Interviewer: The target is a GerMN domain-containing protein from Deinococcus.

Target sequence: MYFTDPQVQRLKPETRTIQVVQTNPRAVAQAAVNVWTQGPFDKGLLGVVPTGSVAPKVYLRGQHFFVDLPESYAKLRYGTSGERMLLCTLTRTLLDSRGQDVTFLLAGQNVETLGHLDLREPYTREDCADQ

Starting minibinder: QRRRLSPAIKRELLLAMADFLAEGGSVDEFNGLQEVYRDYEKYLVRNADGTYSVRERELEALQ

The two are predicted to dock like this:
């Protein structure tokens, strides 16, 4: 799992044990994203969406994830750094175990931006590398 | 601009949605993607092994 630091500047890993009913890769990825919406257990880390936010829907074909963000995520009014953490904590959470890239949708639509950051092309581990 | 997603990525998205259904998922869970599925489901071909393929030429011709 990936979350952010209190300054919303860096990606921070947190190891979590996740119990899943289905073991197929898409269902495992969806369970990880559901936990991502709940925020970290580590008090030194920060969740990137409000507690109780609707979880994105996760789809998987081969090495490509598709993440459908709820419309409400475009209304969070985050700056560039907050949006980067939102997209990149999701990307790194998904790609840490499997896959090559993540394509983000907004309410079922392939839009140009979330608010600041580009959604036109897939996100990779390299796009979300953090120091 | 909504037109940055390539036809190849749209094909993979459609196949990913079909795989979700084959795993026992429900169309009701697609939320905003329900209409996308309905518009393109006719381009899906179910293979003998239960997997899905897409009619790529016909799908690309829609654009």

Designer: All structures and binding effects discussed here are computed, not measured.

Interviewer: The first mutant is L15->I, in the binder's first helix, where leucine rests against target R61. What happens?

Designer: It is predicted to be neutral, so the starting design remains the current lead. Isoleucine also meets R61, and the two similar hydrophobic side chains seem interchangeable here.

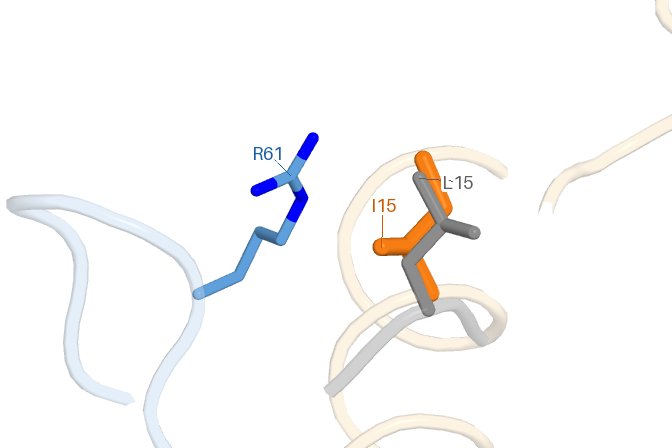
L15->I beside target R61, with the old side chain gray, the new one orange and target residues blue. Dashes in these pictures mark polar contacts in a single prediction; the text goes by what most predictions agree on, which may be fewer bonds.

Interviewer: What about D28->E, at a loop position with no lasting target contact?

Designer: That brings a large predicted gain and becomes the current lead. Glutamate makes no lasting contact either, but the interface shifts. Binder R2 forms a salt bridge with target E71, binder R3 makes a backbone hydrogen bond with target N110, and binder L5 moves from N110 to target L105. Binder L13 and A16 lose their contacts with target L105 and F66, respectively. The benefit looks indirect, perhaps a change in how the binder sits.

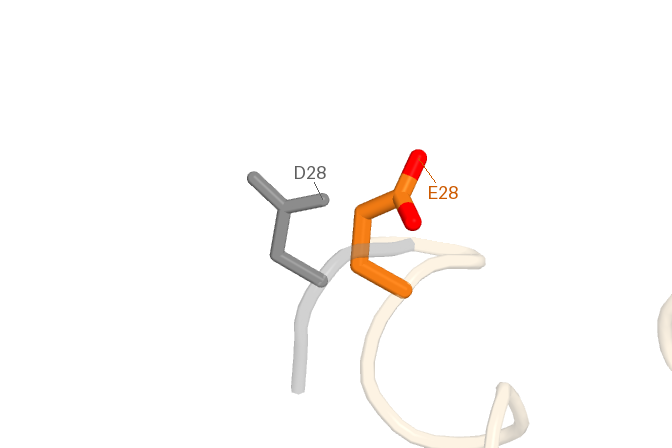
D28->E, with the old binder laid onto the new pose and no target residue near enough to draw.

Interviewer: Next is R4->K + L33->W, both in loops. R4 grazes target N110, while L33 lies against target Y59 and G108.

Designer: The pair is predicted to impair binding severely, leaving no reliable bound arrangement. Lysine keeps the charge, so I suspect tryptophan's bulk more, but the two aren't separated.

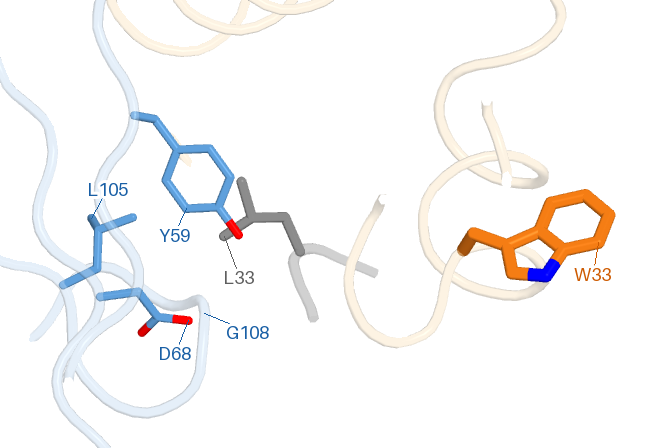
L33->W laid onto the earlier design's pose, with target Y59, D68, L105 and G108.

Interviewer: In the first helix, I9 touches target F66 and F20 touches target R26. How does I9->S + F20->E fare?

Designer: It is predicted to be strongly deleterious, and the binder's placement becomes uncertain. Glutamate could in principle pair with R26, but both mutations remove hydrophobic surface that may support the interface or the fold.

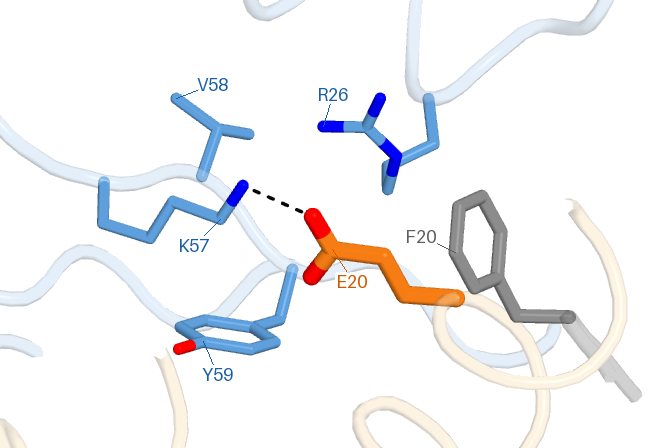
F20->E with target R26, K57, V58 and Y59.

Interviewer: And L5->Y alone? That loop leucine sits against target L105 and Q109.

Designer: A large predicted loss, with no trustworthy model of the complex. Tyrosine's broad, rigid ring probably doesn't fit where leucine nestles against the target.

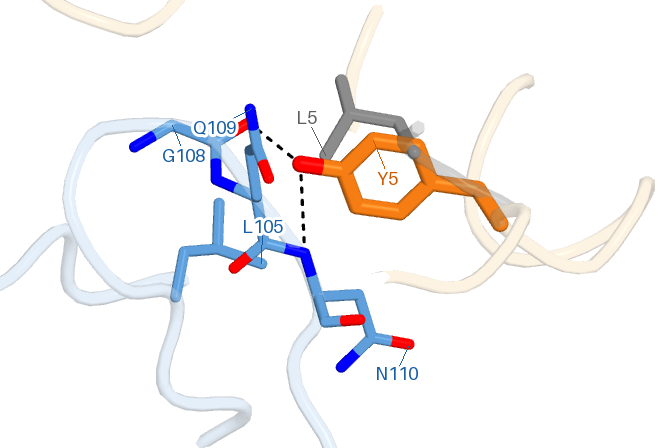
L5->Y near target L105, G108, Q109 and N110.

Interviewer: Take E12->D + L13->M in the first helix. Both original residues contact target F66, and L13 also meets target Y59.

Designer: This mutant is predicted to diminish binding. D12 keeps F66 and adds target R61, while M13 keeps F66 but trades Y59 for target L105. Binder S6 loses its backbone hydrogen bond to target N110. The changed shapes may unsettle the helix's fit, though either mutation could be responsible.

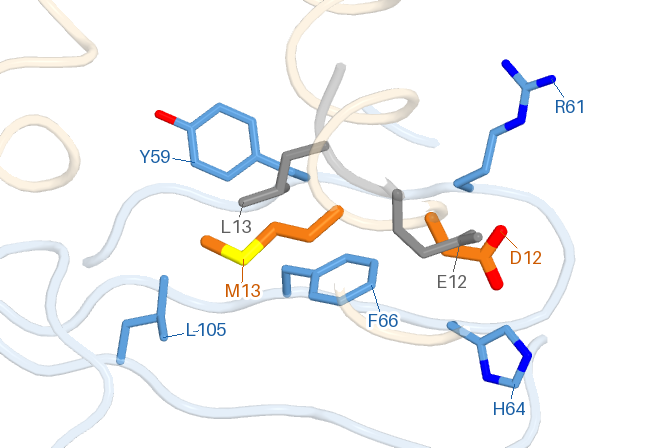
E12->D + L13->M with target Y59, R61, H64, F66 and L105.

Interviewer: What of Q1->M + E12->Q? Q1, at the binder's tip, contacts target E112, and E12 leans on target F66.

Designer: Together they are predicted to impair binding. Q12 retains F66, but M1 only brushes E112. Backbone hydrogen bonds from binder R3 to target N110 and from binder E29 to target Y59 disappear. Those losses may matter, though I can't assign them to either mutation.

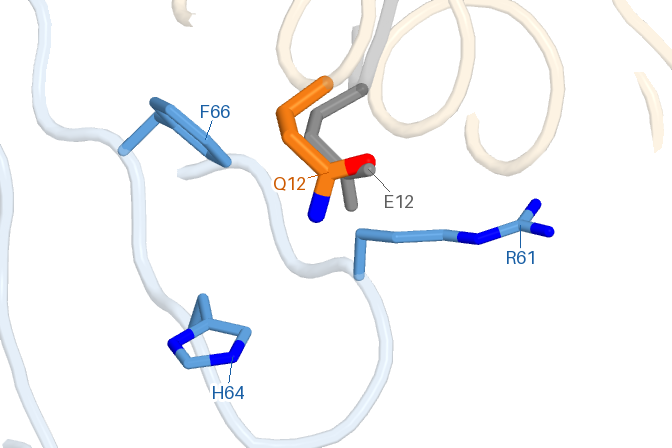
E12->Q beside target R61, H64 and F66.

Interviewer: Now L5->A + F30->Y, both in loops. L5 touches target L105 and Q109, and F30 touches target Y59.

Designer: The predicted loss is large, and no dependable pose emerges. Alanine removes most of leucine's hydrophobic surface, while tyrosine adds a hydroxyl that may be hard to accommodate. Either could contribute.

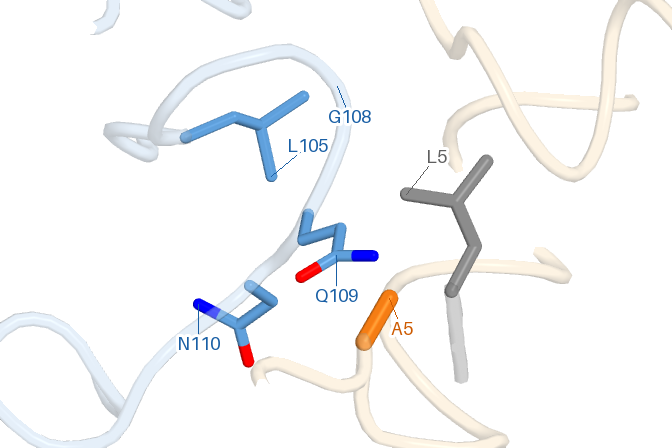
L5->A near target L105, G108, Q109 and N110.

Interviewer: Then N31->K + L33->I. In this loop, N31 has no persistent target contact, while L33 meets target Y59 and G108.

Designer: This one is predicted to improve binding and becomes the current lead, carrying E28 along. K31 makes no persistent contact, I33 keeps only Y59, and binder E29 now rests against target K57. A compact, branched residue at 33 may let the loop settle better, but lysine could share the credit.

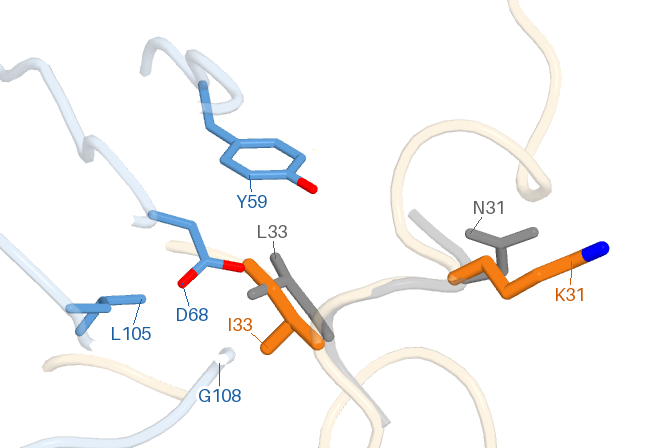
N31->K + L33->I with target Y59, D68, L105 and G108.

Interviewer: How about R3->M + A16->L? Loop residue R3 skims target Q109 and N110, and helical A16 contacts target R61.

Designer: It is predicted to be deleterious, despite new contacts. M3 makes a backbone hydrogen bond with N110 and lies along target N110, V111 and E112, while binder Q1 and R2 gain hydrogen bonds nearby. L16 reaches target Y59, L60 and R61. However, binder L13 loses Y59 and binder F20 loses target R26, so the larger residue at 16 may be wedging the helix away.

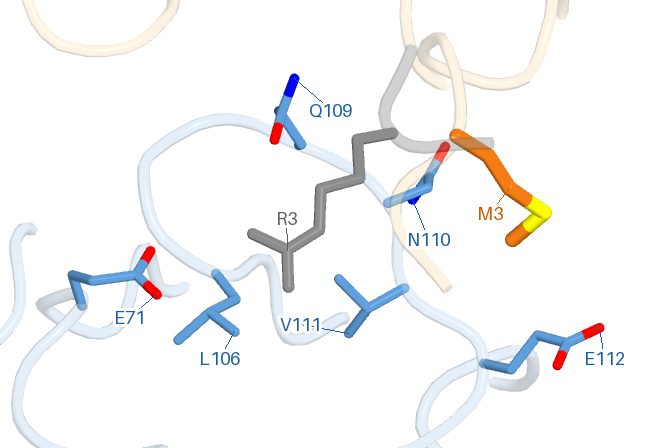
R3->M with target E71, L106 and Q109 through E112.

Interviewer: Suppose it is R3->W + A16->L, replacing the same arginine near target Q109 and N110 and the same alanine at target R61.

Designer: Then binding is predicted to diminish sharply. L16 makes the same contacts, while W3 keeps the backbone bond but touches only N110. Binder E12 and E29 gain salt bridges, yet binder D19 loses its bridge to R61 and F20 again leaves target R26. These two mutants differ only at position 3, so tryptophan appears less suitable there than methionine.

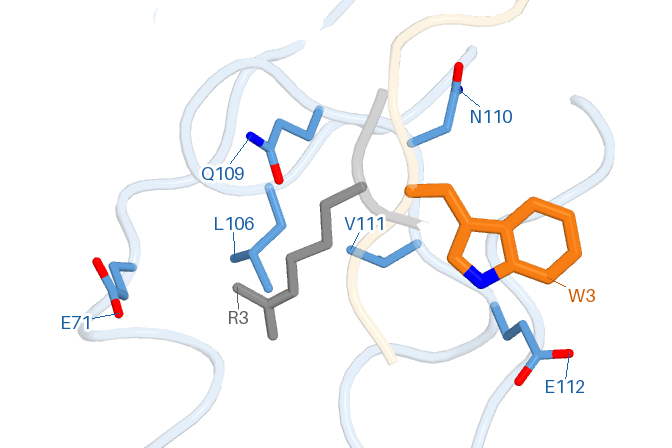
R3->W with target E71, L106 and Q109 through E112.

Interviewer: What does G32->N do? That loop glycine lightly touches target D68, A107 and G108.

Designer: Binding is predicted to be essentially unchanged, and the current lead stays. Asparagine has the same faint contacts. It tolerates many backbone shapes that glycine adopts, which may explain the easy exchange.

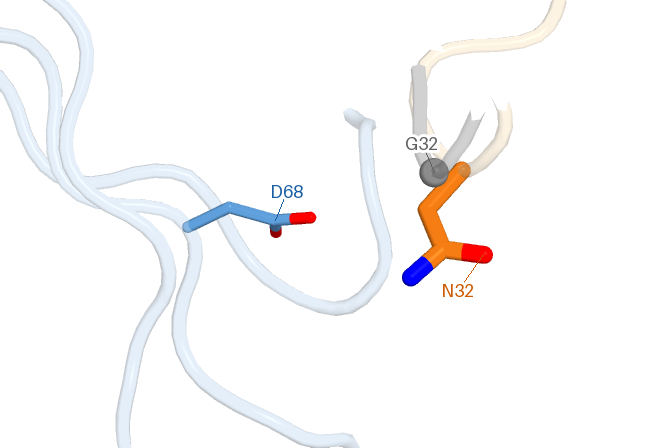
G32->N beside target D68.

Interviewer: And L15->D, where the helical leucine rests on target R61?

Designer: That is a predicted loss, even though aspartate keeps the contact and forms a salt bridge with R61. Since isoleucine is tolerated, this position may favor hydrophobic contact with arginine's carbon chain. Aspartate is also a poor helix former.

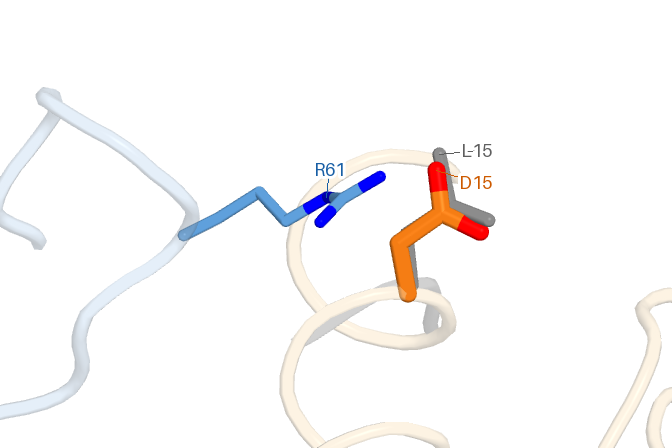
L15->D beside target R61.

Interviewer: Consider E23->Q + E41->P. E23, in the first helix, just grazes target N24, and E41, in the second, has no regular target contact.

Designer: The pair is predicted to boost binding, and both mutations join the current lead. Q23 still only grazes N24, and P41 makes no regular contact, so the contacts don't explain the gain. Removing negative charge or stiffening the backbone might help.

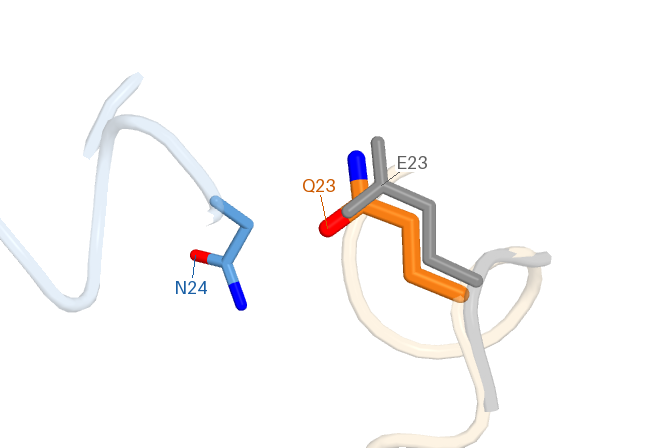
E23->Q beside target N24.

Interviewer: Next, R3->F + L13->Y. R3 now has a backbone hydrogen bond to target N110 and a salt bridge with target E112. L13 contacts target Y59 and F66.

Designer: Binding is predicted to be badly impaired, with no convincing placement of the binder. Phenylalanine cannot make that salt bridge, and tyrosine may crowd the target's aromatic rings. Their separate effects are unknown.

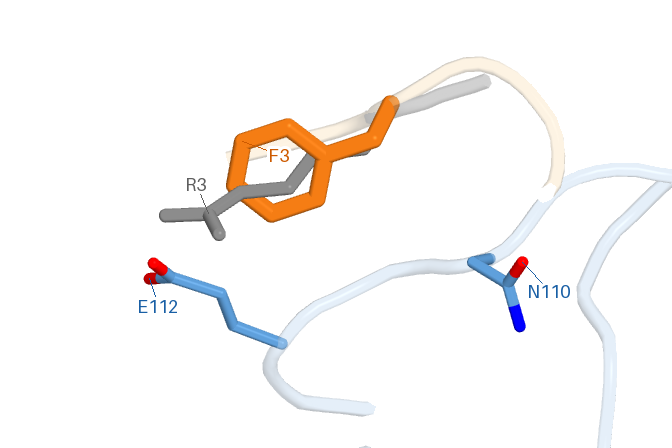
R3->F near target N110 and E112.

Interviewer: What about I33->F alone, in the loop where isoleucine meets target Y59?

Designer: It is predicted to be highly deleterious. Phenylalanine reaches target Y59, D68, L105 and G108, and binder E12 gains a salt bridge with target R61. But binder L5 loses L105, and binder E29 stops resting against target K57. The ring probably displaces useful contacts, which also fits the loss in the mutant with tryptophan here.

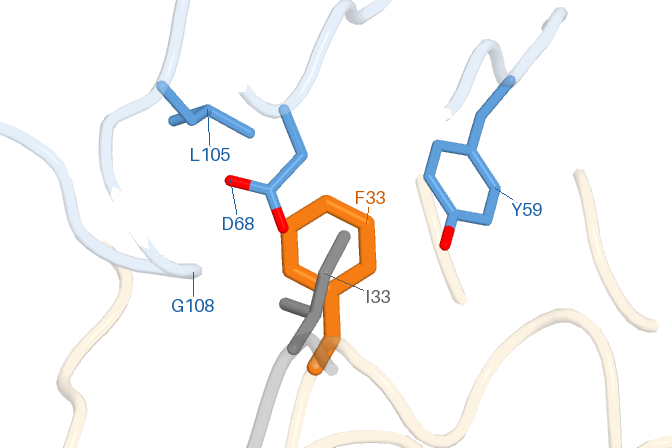
I33->F with target Y59, D68, L105 and G108.

Interviewer: Now R2->N + L5->D, in the N-terminal loop. R2 forms a salt bridge with target E71 and touches target L106 and V111. L5 lies on target L105 and Q109.

Designer: The result is a predicted loss. N2 merely brushes target V111 and E112, and D5 has no stable contact. Binder I9 picks up target N110, but binder S6 loses its hydrogen bond there. Giving up both a charge pair and a hydrophobic contact likely loosens this segment.

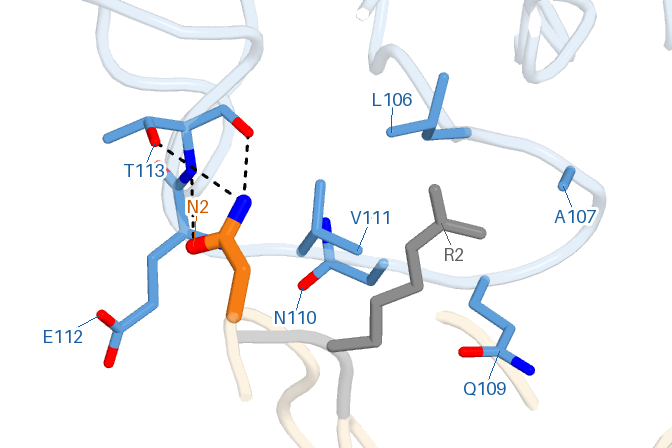
R2->N with target L106, A107 and Q109 through T113.

Interviewer: How does L15->P + A16->W do? In the first helix, L15 contacts target R61, and A16 sits lightly against target L60 and R61.

Designer: It is predicted to diminish binding greatly, and the complex can't be modelled with confidence. Proline tends to break a helix, and tryptophan may overfill the space at 16, as leucine may also do. Either could suffice.

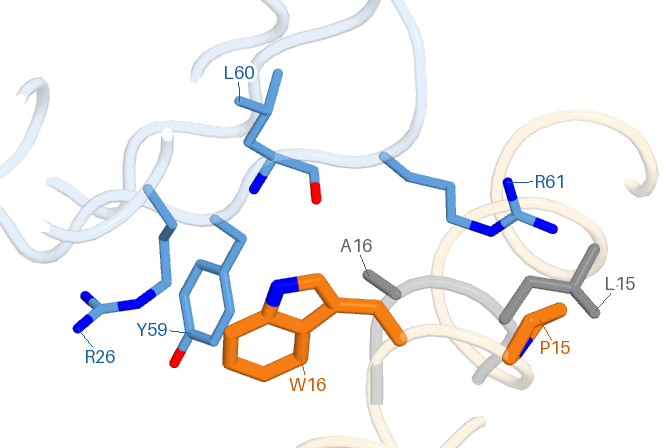
L15->P + A16->W with target R26, Y59, L60 and R61.

Interviewer: And L5->I + F30->R? These loop residues touch target L105 and Q109, and target Y59, respectively.

Designer: A large predicted loss, without a credible bound pose. Isoleucine branches differently from leucine, and arginine replaces an aromatic ring with a charged chain. Both mutants altering F30 lose a reliable pose, whereas the one with D5 keeps it. That hints that F30 matters, although it never changes alone.

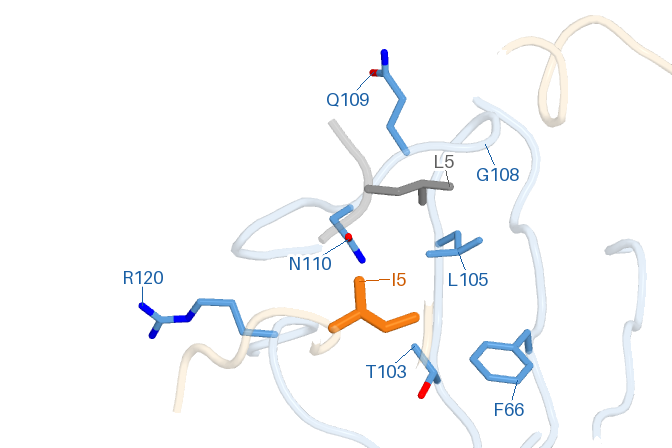
L5->I laid onto the earlier design's pose, with target F66, T103, L105, G108, Q109, N110 and R120.

Interviewer: Which design comes out best overall?

Designer: The one carrying E23->Q + D28->E + N31->K + L33->I + E41->P. It is predicted to improve binding greatly over the start, with a confidently modelled interface.

Final sequence: QRRRLSPAIKRELLLAMADFLAQGGSVEEFKGIQEVYRDYPKYLVRNADGTYSVRERELEALQ

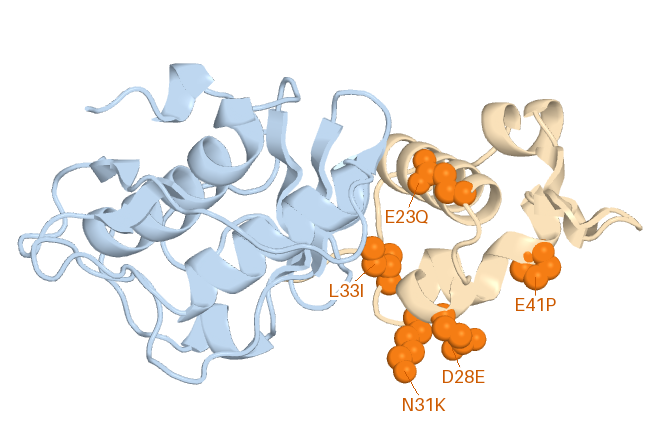
The final complex, with the target pale blue, the binder pale orange and side chains that differ from the start as orange spheres.

Interviewer: So what does this target want from a binder?

Designer: The predictions favor closely fitting hydrophobic side chains on the target's strands: binder L5 on target L105, binder I9 and L13 on target F66, and binder L13, F30 and I33 on target Y59. Binder F20 rests against target R26, and leucine or isoleucine at binder position 15 suits target R61.

Around these, they favor charge pairs: binder R2 with target E71, binder R3 with target E112, binder D19 with target R61, and binder E29 with target R26 and K57. Backbone hydrogen bonds link binder R3 and S6 to target N110, and binder E29 to target Y59. Glutamate at binder position 28 is favored without any lasting contact of its own.

They disfavor tyrosine at binder position 5, phenylalanine at 33 and aspartate at 15. Evidence from paired mutations also argues, less firmly, against aromatics at 3, enlarging A16, replacing F30 and putting proline within the first helix. Extra contacts or a new salt bridge do not guarantee a predicted gain, particularly when existing contacts are displaced.